The binder covered a surface of the target, a NUDIX domain-containing protein from Streptomycetaceae, where several strands are flanked by loops and short helical segments. Tryptophans, prolines and leucines give this surface its nonpolar patches, with arginines and a glutamate among them.

Target sequence: MSKPWMPREEFVKTLPRALHGCGVLLFDPVGRLLLLHDSYSESRAAQGWPQRWWAPGGLLDAGEAPVDGARRELLEETGLRMDGPLVPIGVDFLPPAEGWPPVTTYFFCGGALTWQQVESITLSEEHDDHQFRQLSEWEDPLSSTMHGRLTALVAAHATGRQVILHCGRPM

Starting minibinder, 67 residues in three helices: SSDYYSENQREFLRLAGDLMDNQTLEDLRKLKKLLKEHPKKSDEMFDLMSPLKSPIFKVIDKFGGLD

Co-folded model of the target and the binder:
Amino acid sequence: MSKPWMPREEFVKTLPRALHGCGVLLFDPVGRLLLLHDSYSESRAAQGWPQRWWAPGGLLDAGEAPVDGARRELLEETGLRMDGPLVPIGVDFLPPAEGWPPVTTYFFCGGALTWQQVESITLSEEHDDHQFRQLSEWEDPLSSTMHGRLTALVAAHATGRQVILHCGRPM
Amino acid sequence: SSDYYSENQREFLRLAGDLMDNQTLEDLRKLKKLLKEHPKKSDEMFDLMSPLKSPIFKVIDKFGGLD
């Protein structure tokens, strides 16, 4: 089906919309994975909403390349300035549903931090704790979906591959 | 086609969207009821908020002090 001719600005408004995000997997020198603990307002805690662990990351800014968003989110959330490469390790696709657009999240691995970098972590107000644990030790604090997502991403990194996930599961 | 979301995950997304759209105490209570009715799956439903967490949490925080 062809669309009628229209100015570029109008044409662009007719195109499908998606959200884009990023996440970064980092390890301490002994191979433990970094996650950040989400701070909740007193109102959320009083209402019983769970506090959650997440990899550093977030939504991309307008026009931002995924690797640049990953560096920005990491710096903002942990104070870490990653000078080395961020290696792409996968993409997780959440299909559209119930009026929500699809979400594509680009995951990178920054490798192992030095102990000096670990000690330098300074959290923003969005997070009130961080921990390094073996991936198996993250299973209990996380949902099966999140743990599965991280498991697939860690495996892709370990084998020098990249993975495409749908809702945290391999295709 | 494969369905990537369970029925409970789809209802969670619908109620979260309703809460964002309407921003009412009734919508918040419906969402909390769903999470309470499915305690074994509440963490998986909440993980759907991971890419959307900031916008939805801003709406939830608007109802701070609800009793």

All structures were modelled, and every effect on binding was judged from a prediction of the interface, with nothing measured.

## Round 1: G64V

Gly64, in the binder's C-terminal loop, only grazed target Ser43. With valine there, computed binding went down sharply, and the starting design remained the parent. The variant could not be placed reliably on the target. A branched residue may have restricted a backbone that glycine had left flexible.

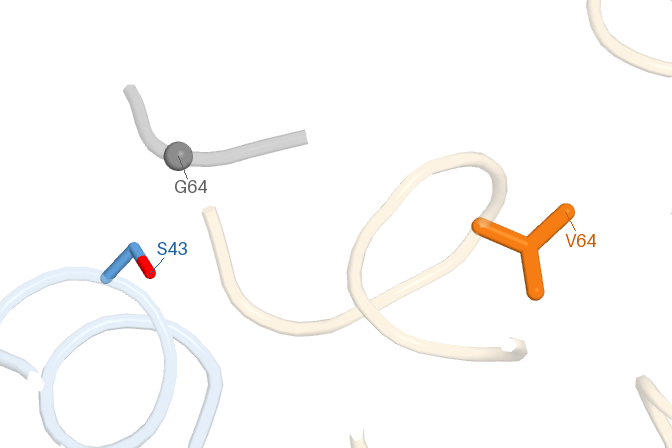
G64V laid onto the parent's pose near target Ser43, with the old side chain gray, the new one orange and target residues blue. Only one of the repeated predictions is pictured each time, with dashes for its possible hydrogen bonds; the description keeps to bonds found in a majority of the models.

## Round 2: R10Y

In binder helix 1, Arg10 lay against target Glu98 and formed a salt bridge with it. The tyrosine variant ranked far lower and had no dependable pose. Tyrosine carries no positive charge, so loss of the ion pair was a likely cause.

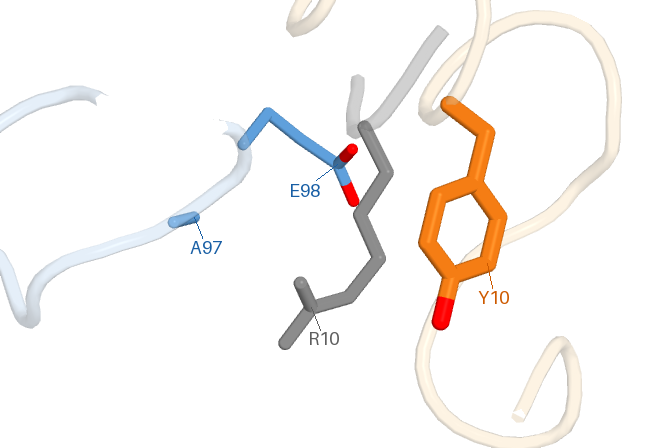
R10Y overlaid on the parent's pose, beside target Ala97 and Glu98.

## Round 3: Y4Q/F57Q

Two binder aromatics became glutamine. Tyr4, in the N-terminal loop, had touched target Pro95 and hydrogen-bonded to target His166, while Phe57 in helix 3 had rested on target Tyr40 and Arg44. The pair came out far behind, with its placement uncertain. Glutamine probably could not replace the rings' broad packing surfaces, though neither mutation could be blamed individually.

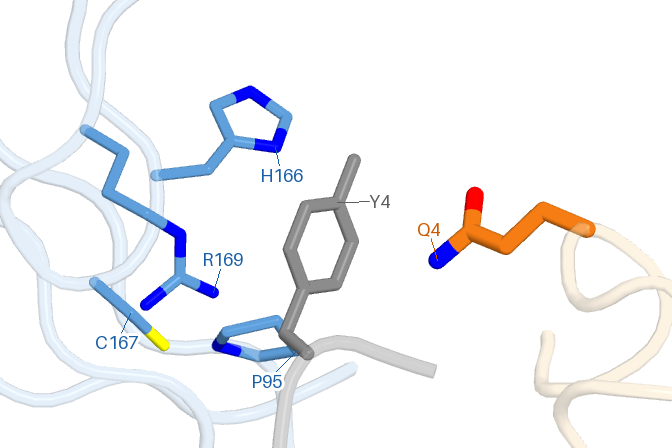
Y4Q superimposed on the parent's pose, near target Pro95, His166 and Cys167.

## Round 4: R10Q

Binder Arg10, the partner of target Glu98, was changed to glutamine. This made a much poorer predicted binder, which found no reliable position. Both an aromatic and a flexible polar replacement had now fallen short, suggesting that the charge mattered.

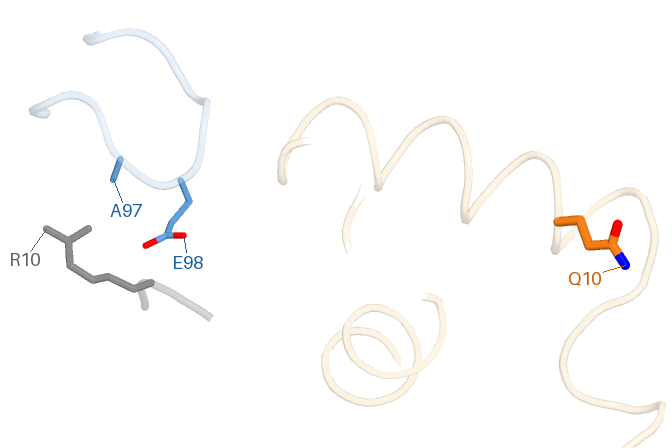
R10Q laid onto the parent's pose, with target Ala97 and Glu98.

## Round 5: S50G/F57I

Both mutations lay in binder helix 3, where Ser50 met target Trp54 and Phe57 met target Tyr40 and Arg44. The variant ranked about level with the parent and was not kept. Gly50 scarcely reached Trp54, while Ile57 contacted target Tyr40 and Trp49. Binder Leu52 gained target Val103, but binder Lys32 and Ile60 lost target Trp49 and Arg44, respectively. An aliphatic side chain seemed adequate at position 57, at least in this pairing.

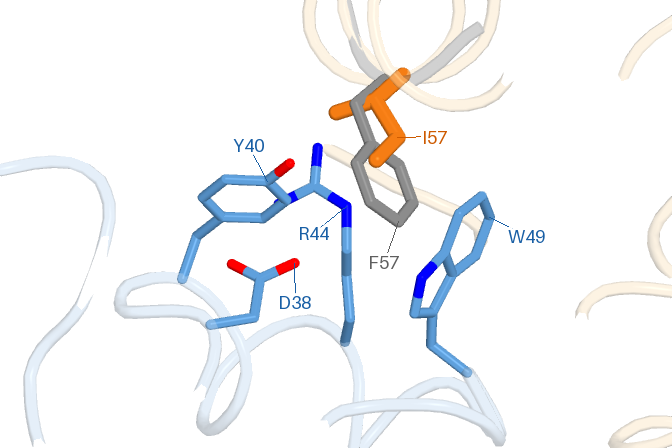
F57I among target Asp38, Tyr40, Arg44 and Trp49.

## Round 6: K53F

Phenylalanine replaced Lys53 of binder helix 3, which had lain against target Trp54. The result was far inferior by the score, and its pose was unreliable. A slender, positively charged lysine can sit favorably along a tryptophan ring, and a rigid phenyl group may not have fitted the same space.

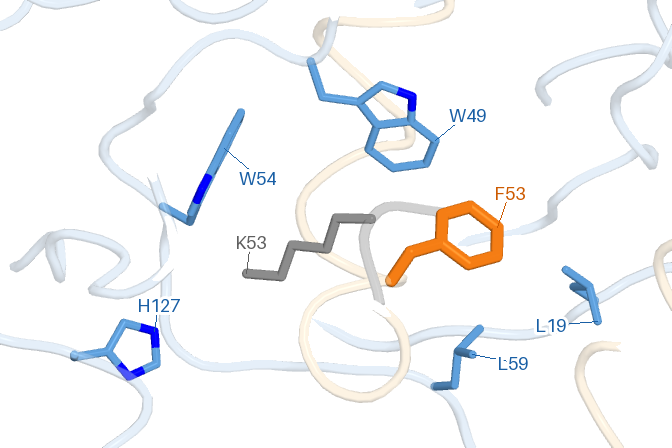
K53F with target Trp54, Leu59 and His127.

## Round 7: L66G

Leu66, near the binder's C-terminus, made only glancing contact with target Gln47. Changing it to glycine sent computed binding steeply down and left the placement unresolved. So faint a contact did not explain the loss.

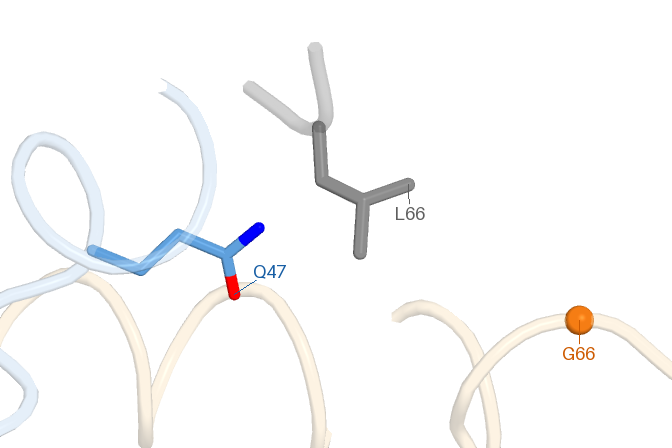
L66G overlaid on the parent's pose, near target Gln47.

## Round 8: M49I/G64V

Met49 in binder helix 3 had no persistent target contact, and binder Gly64 just brushed target Ser43. With isoleucine and valine in their places, the design came out ahead and became the parent.

Ile49 lightly touched target Leu94, and Val64 settled against Ser43. Binder Lys32 gained a hydrogen bond to the backbone of target Gln47, and binder Phe57 reached target Trp49, while binder Ile60 left target Arg44. Since G64V alone had ranked far lower, M49I appeared to make the difference when valine was present, perhaps by steadying the packing of helix 3. Whether valine itself added anything remained unknown.

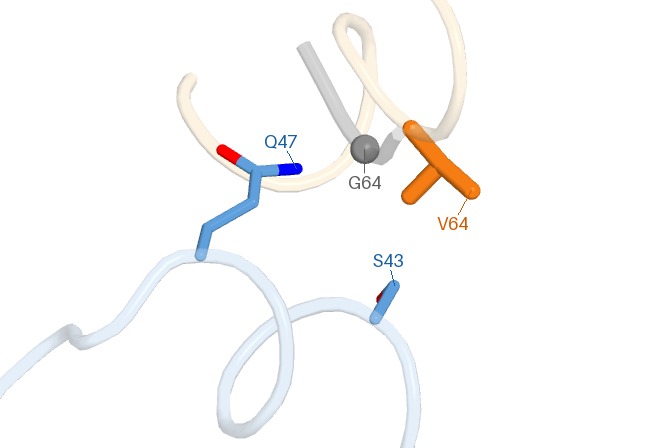
G64V beside target Ser43 and Gln47.

## Round 9: A16L

Ala16 in binder helix 1 hardly reached target Trp100. Leucine there gave a better predicted binder, and the mutation was carried forward. The longer side chain lay against Trp100, probably burying more of its ring. Binder Leu52 also gained target Leu59, and binder Lys53 hydrogen-bonded to target His127. In binder helix 2, Leu28 shifted from target Trp49 to Gln47, and Lys32 lost its contact with the former and its hydrogen bond to the latter.

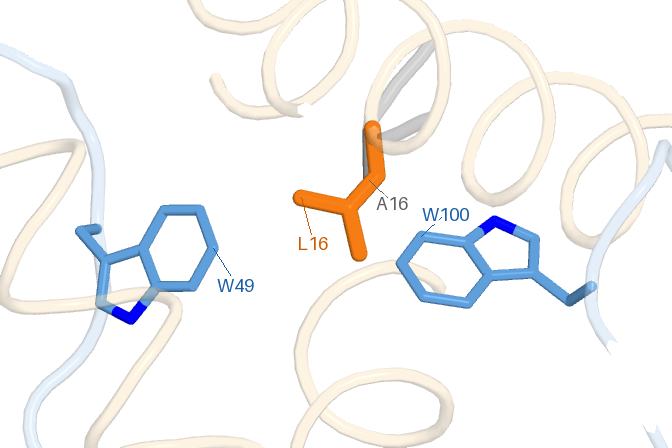
A16L with target Trp49 and Trp100.

## Round 10: L35V

Leu35 in binder helix 2, which sat against target Gly48 and Trp49, was shortened to valine. Computed binding went up, making this the new parent. Val35 only skimmed target Gly48, Trp49 and Pro50. Binder Leu28 moved off target Gln47 and, along with binder Lys32, returned to Trp49, while binder Ile56 lost that ring. The smaller side chain may have let helix 2 settle more comfortably around the tryptophan.

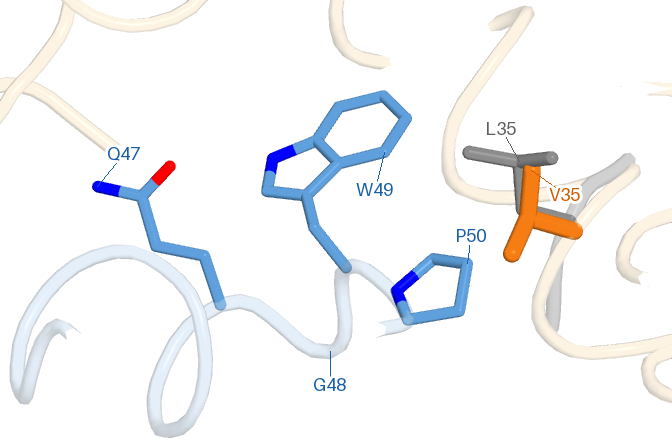
L35V near target Gln47, Gly48, Trp49 and Pro50.

## Round 11: L16Y

Binder Leu16, resting on target Trp100, was exchanged for tyrosine. The variant ranked lower, so leucine stayed. Tyr16 still contacted Trp100, and binder Pro51 gained target Leu59, so the contacts offered no clear explanation. Leucine's shape may simply have suited the site better than a larger, more polar ring.

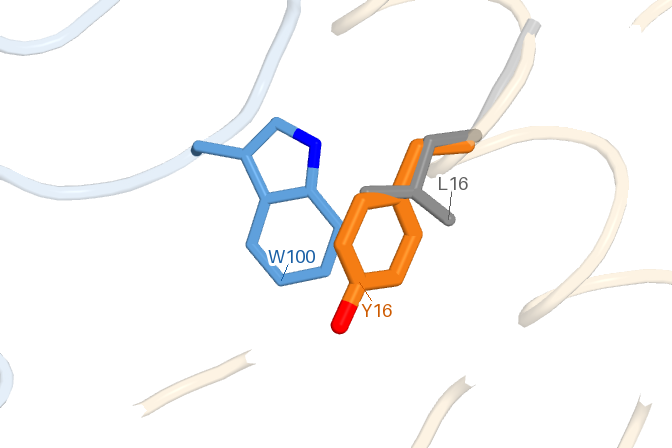
L16Y beside target Trp100.

## Round 12: P51Y

Pro51 in binder helix 3 touched Thr105 on a target strand. Tyrosine at this position put the design far behind the parent, without a trustworthy pose. The large ring probably lacked room against the strands, and removing proline may also have altered the helix's shape.

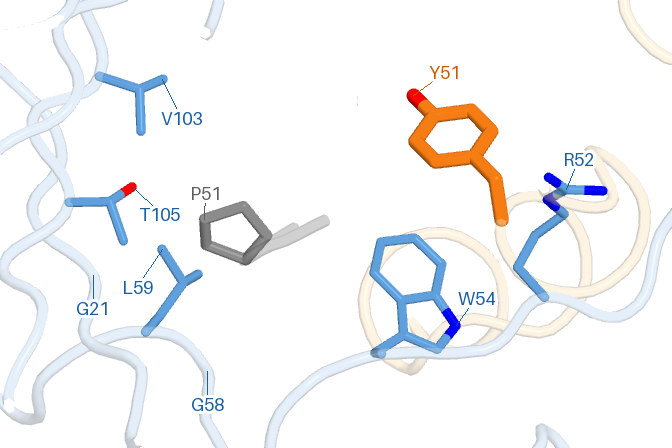
P51Y laid onto the parent's pose, among target Gly21, Trp54, Leu59, Val103 and Thr105.

## Round 13: Y5I

Tyr5, in the binder's N-terminal loop, contacted target Pro95, Ala97 and Cys167 and hydrogen-bonded to the Pro95 backbone. The isoleucine variant was inferior by the score. Ile5 retained only the packing against Pro95, and binder Asp47 lost its hydrogen bond to the backbone of target Ser143. New contacts from binder Phe46 to target Arg52, and from binder Pro51 to target Gly21 and Leu59, apparently did not make up for tyrosine's reach and hydrogen bonding.

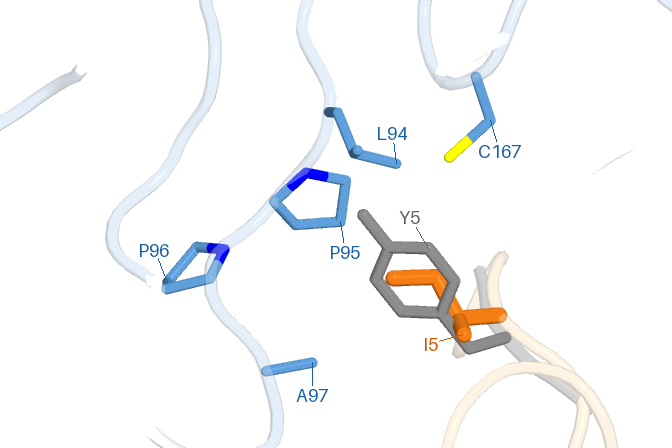
Y5I with target Pro95, Ala97 and Cys167.

## Round 14: I49A

Binder Ile49, in marginal contact with target Trp54 and Leu94, was trimmed to alanine. Computed binding dropped a long way, and no reliable placement emerged. Those light contacts hardly accounted for the drop. Together with round 8, it suggested that isoleucine supported the binder's own structure near the interface.

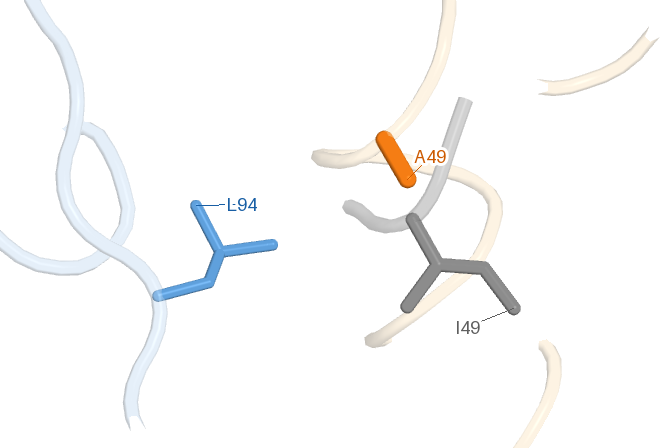
I49A superimposed on the parent's pose, near target Leu94.

## Round 15: S50G

Binder Ser50, which lay against target Trp54, became glycine, this time as a single mutation. Computed binding was essentially unchanged, and the parent was retained. Gly50 only brushed Trp54, binder Lys53 lost target Trp54 and His127, and binder Pro51 traded target Thr105 for Gly21 and Leu59. The serine side chain seemed dispensable. So did those lysine contacts, hinting that K53F had suffered more from adding a ring than from losing them.

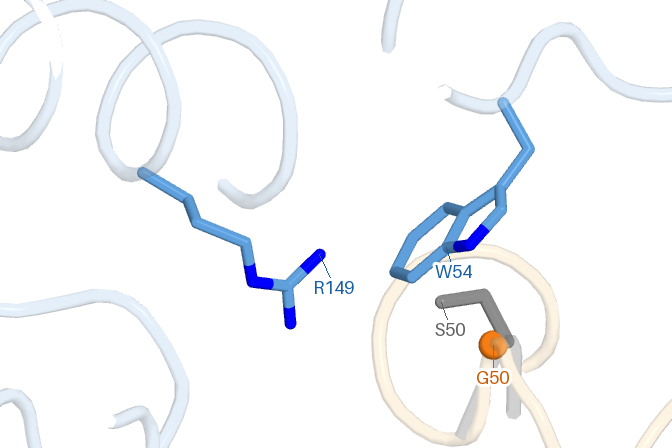
S50G with target Trp54 and Arg149.

## Round 16: L13Y

Leu13 in binder helix 1 touched target Glu98 and Trp100, and its backbone hydrogen-bonded to Trp100. Tyrosine made the design a far poorer predicted binder, with no dependable pose. The bulkier ring may have crowded this target loop and disturbed the hydrogen bond.

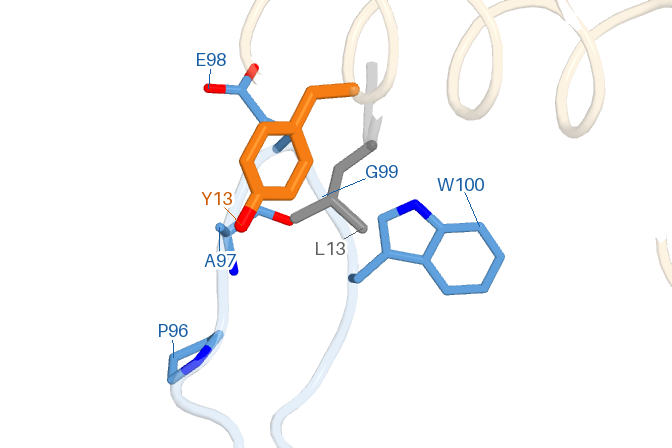
L13Y overlaid on the parent's pose, beside target Pro96 through Trp100.

## The resulting design

The best design was the parent from round 10, carrying A16L/L35V/M49I/G64V. It ranked far higher than the start, and its interface was predicted with confidence.

Final sequence: SSDYYSENQREFLRLLGDLMDNQTLEDLRKLKKLVKEHPKKSDEMFDLISPLKSPIFKVIDKFVGLD

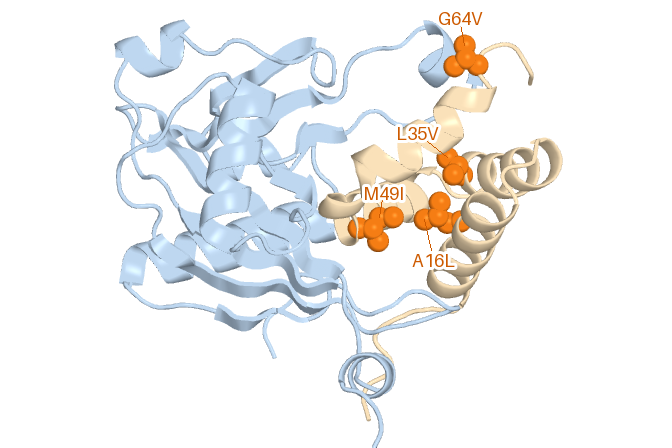
The whole final complex, with the target pale blue, the binder pale orange and side chains that differ from the start as orange spheres.

## What the predictions favored

Along the target loop from Pro95 to Trp100, the predictions favored a binder with tyrosine at 5, arginine at 10 to pair with target Glu98, and leucines at 13 and 16 against target Trp100. Around target Trp49, they preferred valine to leucine at binder position 35, with binder Leu28, Leu31, Lys32, Phe46 and Ile60 covering the ring.

In binder helix 3, they favored Ile49 (tested only alongside Val64), a compact Pro51 and a flexible Lys53. Position 50 tolerated glycine, alone or with isoleucine at 57. Binder Asp43 and Asp47 formed modelled salt bridges with target Arg52, as binder Asp61 did with target Arg44, though none of these was varied.

The binder changes to avoid, by these predictions, were aromatic rings at 13, 16, 51 or 53, neutral residues at 10, isoleucine at 5, alanine at 49, glycine at 66, glutamines at 4 and 57 together, and valine at 64 while methionine remained at 49.